# Side-chain replacements in a minibinder against a DUF3305 protein

The starting design is a 74-residue minibinder that lays its fourth strand alongside a strand of the target, a DUF3305 domain-containing protein from Thiotrichaceae.

Target: MEQQTSFPVSVILEKRPSSSQWADAYWTVIGLIVGESEADDNATNNDSGMTLLHSQNDIEQYRYAGLSVTLYKDECESYYHNLMSPKPGCYVITDKEDSEQPIPFKVSMSFDEAHSYQEGGKEIFAVDIPNELYLWIEAYVLDNYFPEKKRKRKLNDWKKGGGNIRV

Starting design: RRYYYEDAELSFSAKKGGSEAEVYLSERDGYVYVYIIFYDSNGRVYYYYFKTPSELRDSAISLAKSIVEDLLSR

Here is the predicted structure of the unmutated complex.
């Protein structure tokens, strides 16, 4: 039984005009697009930029395709803490590099990873986790995260011949 | 805990050429939540999920309609 470790997503961004104080547009991430994929289907493979979805009253929404959420077994503690936090999030990491337009390049389920990029100057947008993605990540964590370390410090450390260390 | 939009109500649906889109809305805590399920003619399913402040509800509905029109035109 193989477990899916990558989930394709697209990002929905919104651009609003600023009329006075900053003179420039405001950009936000308002949501995600998630899709059912076949075993090897990366469907659309482009990092060709954004596609306009809708424009009304000088507000525009764009789709940025070609990203995926990838899960790693050694990150499951971070995923668990995210899912159990008061405000679980899906973190869209963007780069502006001398531009007003944030370009998404990674979608992460790890707050620590996102915060590290933010300290490196990238702009992070947190969105609610779509149910389909949540169920997928939850299943992955349940199958791969074994927090027995906290139980071990009680009584049974030496009974099982552990001695093997975390790390 | 995970929160699926269980209180979302079907707002509209549309069909064309073996494809179908269903749009669900809910509004709570100052936001409009939009959930679109698209069934393409090949049996694939795509989920669009976004939210906007409630004062922009008409914009969220217009975006949803624009997405559905584009999906069904394929």
């Amino acid at each position: 039984m193989e477990q899916q470790t990558s989930f394709p997503v697209s990002v929905i961004l919104e651009k609003r005009p600023s009329s006075s104080q900053w003179a420039d547009a405001y950009w936000t991430v308002i949501g995600l697009i998630v899709g059912e994929s076949e075993a090897d289907d990366n469907a659309t493979n482009n990092d060709s930029g954004m596609t306009l979805l809708h424009s009304q009253n000088d507000i525009e929404q764009y789709r940025y395709a070609g990203l995926s959420v990838t899960l790693y077994k050694d990150e499951c503690e971070s995923y668990y803490h995210n899912l159990m936090s008061p405000k679980p999030g899906c973190y869209v990491i963007t780069d502006k590099e001398d531009s007003e337009q944030p370009i998404p390049f990674k979608v992460s389920m790890s707050f620590d990873e996102a915060h590290s990029y933010q300290e490196g100057g990238k702009e992070i947008f947190a969105v609610d986790i779509p149910n389909e993605l949540y169920l997928w990540i939850e299943a992955y964590v349940l199958d791969n995260y074994f927090p027995e370390k906290k139980r071990k410090r009680k009584l049974n450390d030496w009974k099982k011949g552990g001695g093997n260390i975390r790390v | 805990r995970r929160y699926y939009y269980e209180d979302a109500e079907l707002s509209f649906s549309a069909k064309k050429g073996g494809s179908e889109a269903e749009v669900y809305l809910s509004e709570r805590d100052g936001y409009v939540y939009v959930y679109i399920i698209f069934y393409d003619s090949n049996g694939r399913v795509y989920y669009y999920y976004f939210k906007t402040p409630s004062e922009l509800r008409d914009s969220a509905i217009s975006l949803a309609k624009s997405i559905v029109e584009d999906l069904l035109s394929r």

Binder Tyr47, Tyr49 and Lys51 form backbone hydrogen bonds with target Val34, Leu32 and Ile30, respectively. Between them, binder Tyr48 and Phe50 cover target isoleucines, while the binder's second helix rests against target His54, Gln56 and Gln61. All structures and effects on binding reported here come from computation, not experiment.

Each design is built on and compared with the template, the best design so far. Replacements always refer to the binder.

## 1. Y33F/Y47I/S62N

Following Y33F/Y47I/S62N, predicted binding is greatly impaired. Ile47 keeps its backbone bond to target Val34 but loses the ring's packing there, and Asn62 still bonds to target Gln56 but leaves His54. Binder Tyr35 also loses its hydrogen bond to target Glu132.

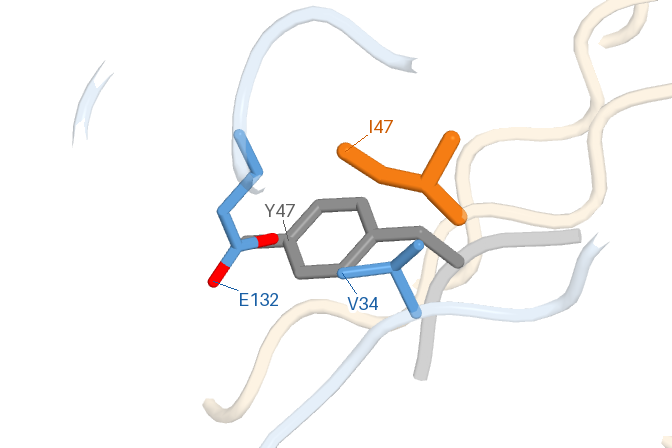
Y47I beside target Val34 and Glu132, with the old side chain gray, the new one orange and target residues blue. Throughout, dashed lines are the polar contacts of just the one model drawn; the discussion ignores those that don't recur across predictions.

## 2. Y48F/Y49S

The computed verdict on Y48F/Y49S is sharply reduced binding, with no reliable placement of the binder. In the template, Tyr48 lies against target Ile33, and Tyr49 against target Asp128 and Pro130. Serine is probably too small to cover that surface, though its effect is not isolated.

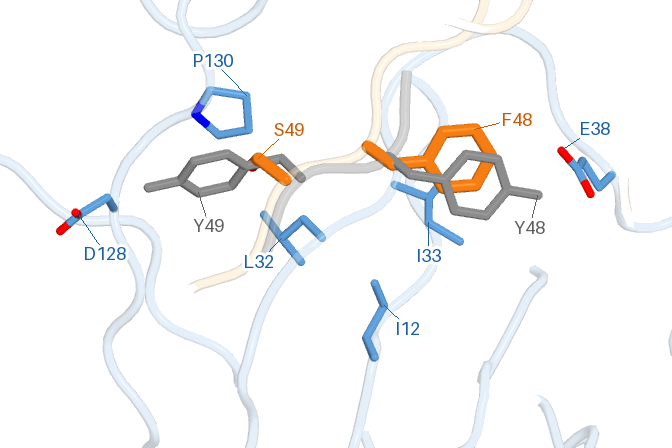
Y48F/Y49S with target Leu32, Ile33, Asp128 and Pro130.

## 3. P53Q/D58H

The model suggests that P53Q/D58H leaves affinity far lower than before. Pro53 only grazes target Arg16, and neither new residue holds a contact. The binder nevertheless shifts, losing hydrogen bonds to target Glu132 and Gln56, perhaps because its own conformation changes.

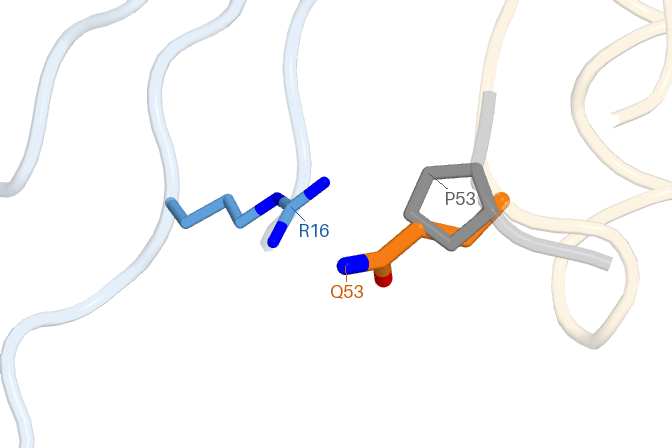
P53Q near target Arg16.

## 4. Y4F/L56K

Under Y4F/L56K, modelled binding is severely impaired. Position 4 remains marginal, while Lys56 puts a positive charge near target Arg16. Repulsion may contribute as the binder moves, breaking hydrogen bonds from its Tyr35, Ser62 and Ser66.

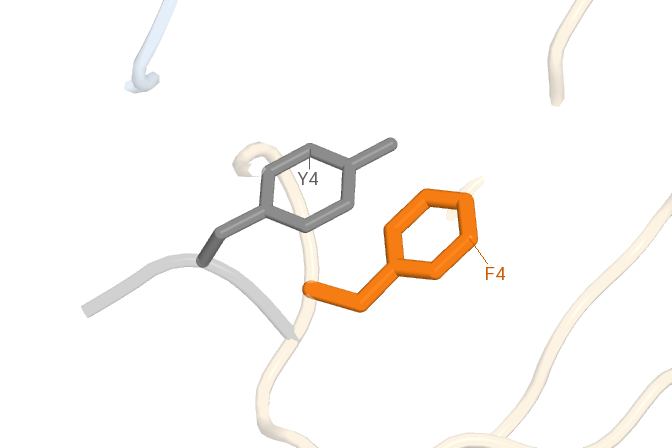
Y4F, with the old binder overlaid on the new pose and no target residue near enough to draw.

## 5. Y49I/S59L/S62H

Y49I/S59L/S62H is predicted to hurt binding badly. It removes the tyrosine that hydrogen-bonds to target Asp128 and enlarges both serines facing target Gln56. No dependable arrangement emerges, so lost packing and crowding remain only possibilities.

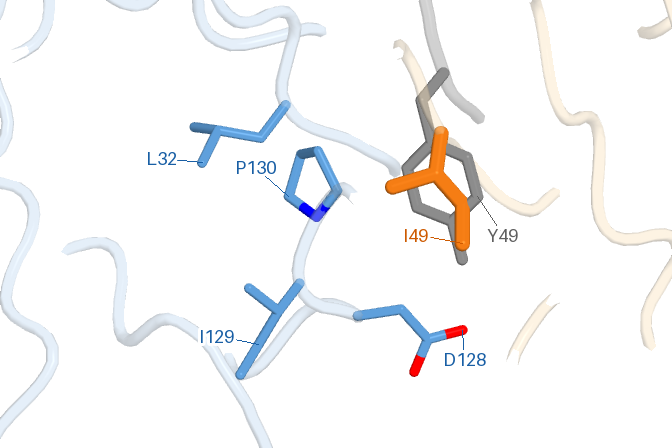
Y49I with target Leu32, Asp128, Ile129 and Pro130.

## 6. R2A/R44K

One would expect R2A/R44K to bind about as tightly as the template, which is retained. Ala2 gives up a faint contact with target Tyr134, and Lys44 loses arginine's salt bridge to target Glu38. That bridge appears dispensable.

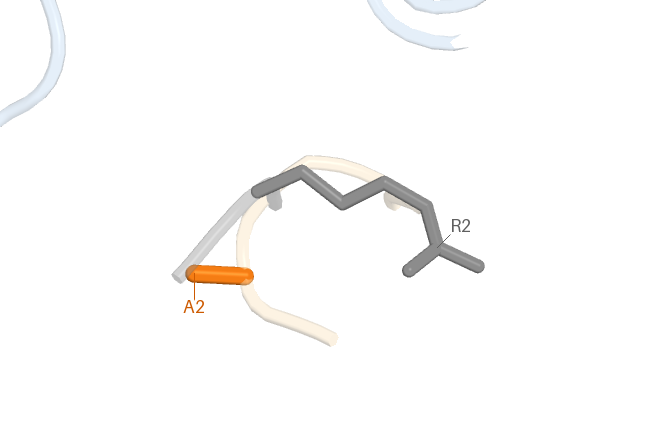
R2A, with the old binder overlaid on the new pose and no target residue in drawing range.

## 7. L56A/R74N

Following L56A/R74N, the complex shows much weaker predicted binding. Asn74 removes a positive charge near target Arg63, and Ala56 loses a glancing contact with target Arg16. The binder shifts and its Tyr35 hydrogen bond breaks, but the local changes do not explain so large a loss.

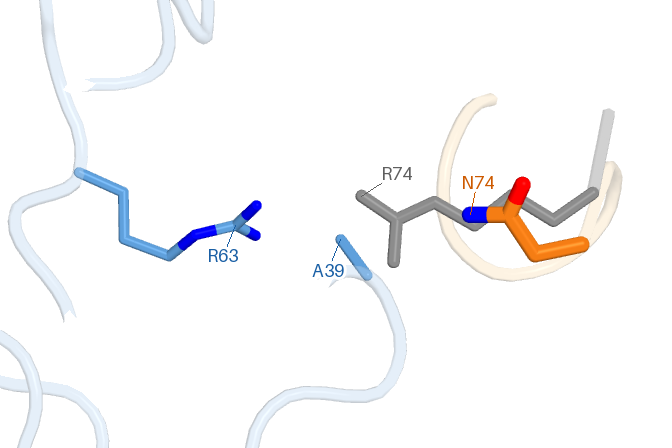
R74N near target Ala39 and Arg63.

## 8. Y33W/Y46F/Y47F

The verdict on Y33W/Y46F/Y47F is greatly reduced binding in the model. Trp33 gains a hydrogen bond to target Asp128, Phe46 stays peripheral, and Phe47 preserves the contacts with target Val34 and Glu132. The binder moves and again loses its Tyr35 bond, with no obvious culprit among the replacements.

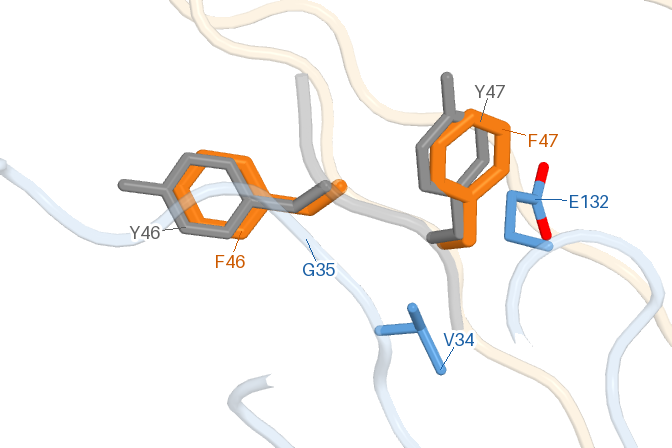
Y46F/Y47F with target Val34, Gly35 and Glu132.

## 9. R1G/R44E/K51R

The model suggests that R1G/R44E/K51R raises affinity, and this design becomes the template. Arg51 keeps lysine's backbone bond to target Ile30 and salt bridge to Asp128, while Gly1 and Glu44 make no lasting contact. Arginine's broad guanidinium group may suit the carboxylate better, but no replacement can be credited alone. Binder Tyr35 loses its hydrogen bond here too, so that loss is unlikely to account for the earlier setbacks.

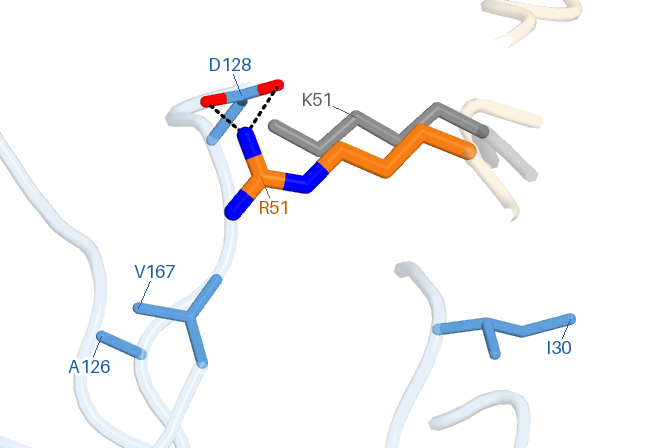
K51R with target Ile30, Ala126 and Asp128.

## 10. Y46L/L56R

Predicted binding under Y46L/L56R is roughly preserved, and neither replacement is kept. Leu46 extends tyrosine's contact with target Gly35 and Glu36 to Ser37 and Asp40. Arg56 forms a salt bridge with target Glu14 but approaches the like-charged Arg16, and the second helix loses contacts with target Leu53 and His54. Gains and losses may cancel.

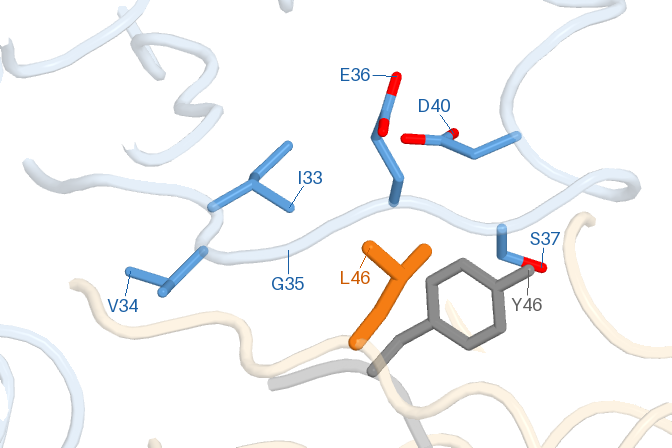
Y46L along target Gly35, Glu36, Ser37 and Asp40.

## 11. T52F/S62D

T52F/S62D is computed to weaken binding greatly. Phe52 adds packing against target Ile30 and Gln61, but Asp62 only brushes target His54 and Gln56, where serine packs and hydrogen-bonds. This site may prefer a small, neutral residue, although the bulky phenylalanine could also be responsible.

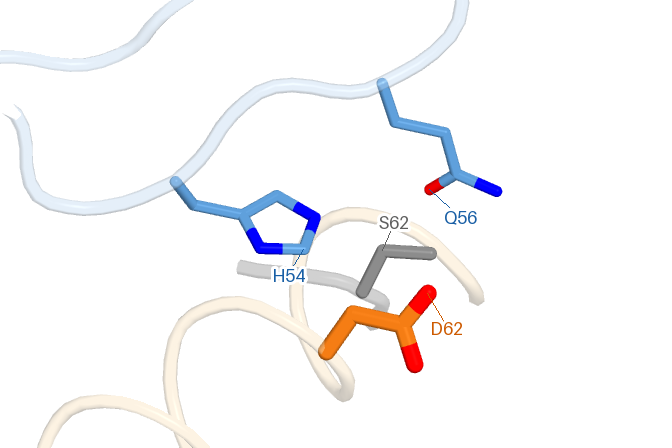
S62D beside target His54 and Gln56.

## 12. Y49N/T52F

One would expect Y49N/T52F to bind far more weakly than the template, and its position on the target is uncertain. Template Tyr49 rests on target Pro130 and hydrogen-bonds to Glu132 and the Asn131 backbone. Asparagine probably lacks that reach, though T52F again complicates the reading.

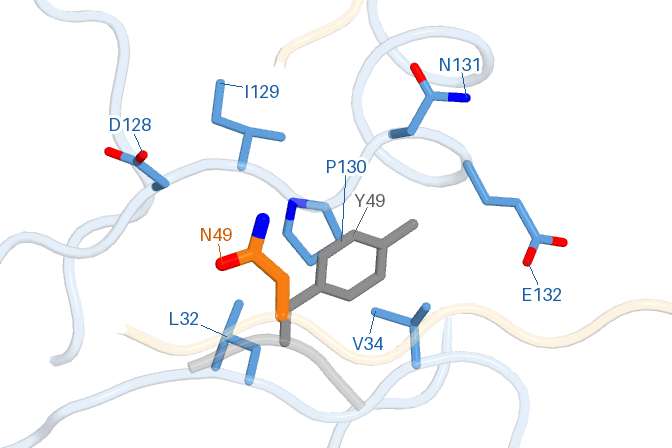
Y49N with target Leu32, Pro130, Asn131 and Glu132.

## 13. V45A/L63M

Following V45A/L63M, predicted binding falls steeply, and no convincing complex forms. In the template, Val45 skims target Gly35, and Leu63 sits against target His54 and Gln61. Alanine favors strands less than valine and methionine is more flexible than leucine, so either might loosen the fit.

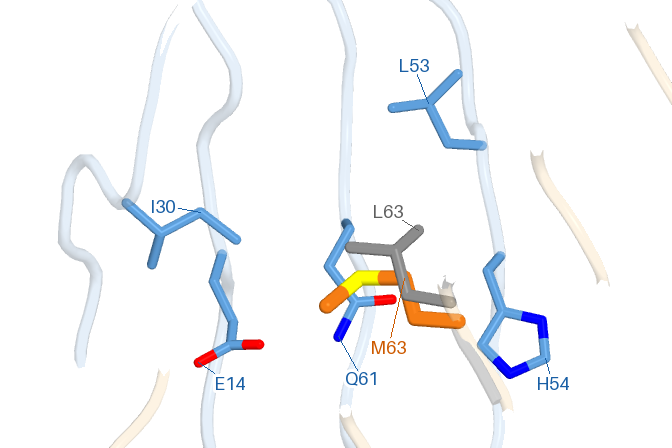
L63M overlaid on the earlier design's pose, near target Leu53, His54 and Gln61.

## 14. Y47W/Y48N

The computed verdict on Y47W/Y48N is much reduced binding, without a trustworthy binding geometry. Tryptophan may crowd the space that Tyr47 fills by target Val34 and Glu132, while polar Asn48 seems a poor partner for target Ile33.

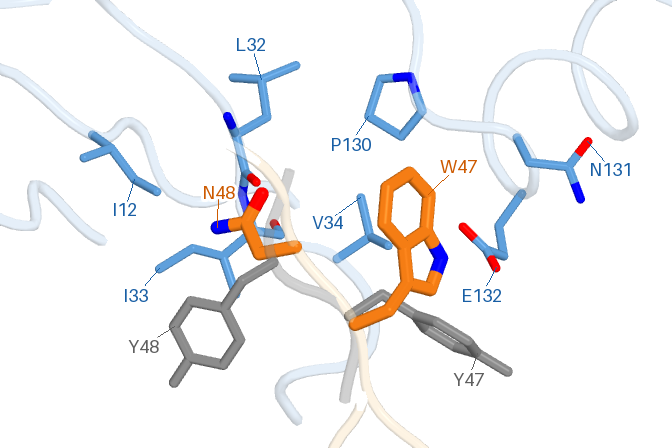
Y47W/Y48N overlaid on the earlier design's pose, with target Ile33, Val34 and Glu132.

## 15. R2L/Y46L

The model suggests that R2L/Y46L leaves affinity higher than before, and both replacements enter the template. Whereas Arg2 hardly reaches target Tyr134, Leu2 nestles against target Ile129, Pro130, Asn131 and Tyr134. Leu46 adds contact with target Ser37, and binder Tyr5 and Glu6 gain hydrogen bonds to target Asp128 and Asn131. Because Y46L brings no net gain alongside L56R, hydrophobic packing by Leu2 is a plausible, though unproven, source of the improvement.

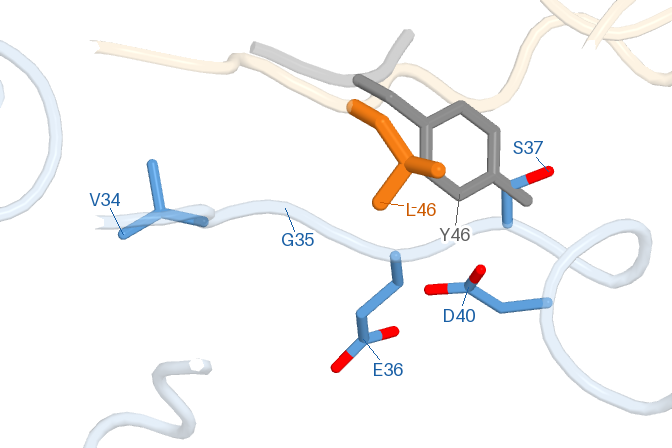
Y46L beside target Gly35, Glu36 and Ser37.

## 16. Y48W/Y49V

Under Y48W/Y49V, modelled binding is heavily impaired. Trp48 reaches beyond target Ile33 to Ile12 and Leu53. Val49 retains strand pairing and contact with target Pro130 but loses the hydrogen bonds to Asn131 and Glu132. The extra hydrophobic contact apparently fails to compensate, or is itself a strain.

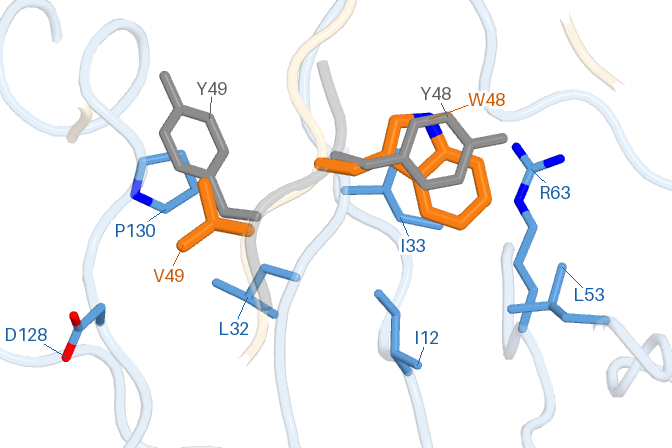
Y48W/Y49V with target Ile12, Leu32, Ile33, Leu53 and Pro130.

## 17. R51L/R74E

R51L/R74E is predicted to hurt binding severely, and the binder cannot be placed with confidence. Template Arg51 and Arg74 form salt bridges with target Asp128 and Asp40, respectively. Neither leucine nor glutamate can supply these, which probably outweighs relieving the like-charge approach to target Arg63.

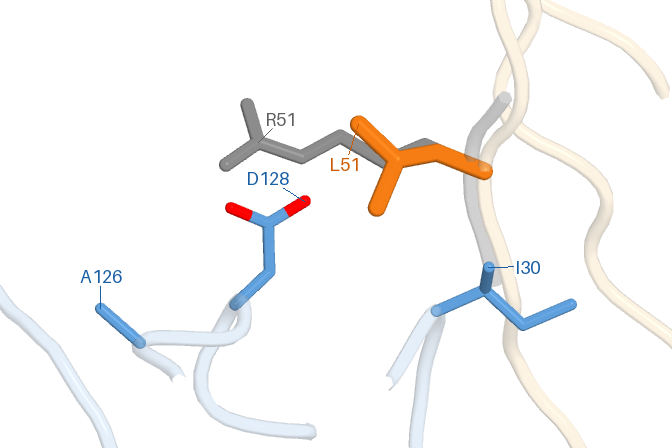
R51L overlaid on the earlier design's pose, with target Ile30, Ala126 and Asp128.

## Final design and target preferences

Design 15 is the best overall. It carries R1G/R2L/R44E/Y46L/K51R and is predicted to bind far better than the starting design.

Final design: GLYYYEDAELSFSAKKGGSEAEVYLSERDGYVYVYIIFYDSNGEVLYYYFRTPSELRDSAISLAKSIVEDLLSR

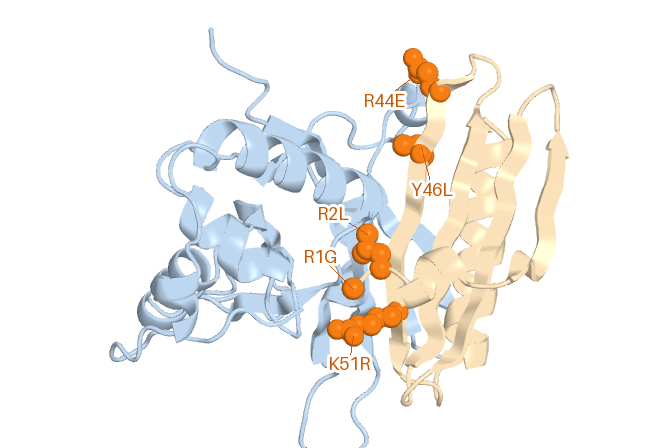
The final complex, with the target pale blue, the binder pale orange and side chains that differ from the start as orange spheres.

The predictions favor a binder strand paired with target Ile30 through Glu36 and bearing an aromatic core. Binder Tyr47 covers target Val34, Tyr48 and Phe50 meet the target's isoleucines, and Tyr49 combines packing with hydrogen bonding at target Pro130 through Glu132. Binder position 51 appears to need a positive charge facing target Asp128. On the second helix, the preferred designs keep small, polar Ser62 and Ser66 and hydrophobic Leu63 around target His54.

The room for predicted improvement lies mostly at the edges, where leucines at binder positions 2 and 46 meet the target near Pro130 and Glu36. The predictions argue against shrinking binder Tyr49, enlarging Ser62, or removing the positive charges at 51 and 74 together. Each warning rests on combined replacements, so individual contributions remain inferred.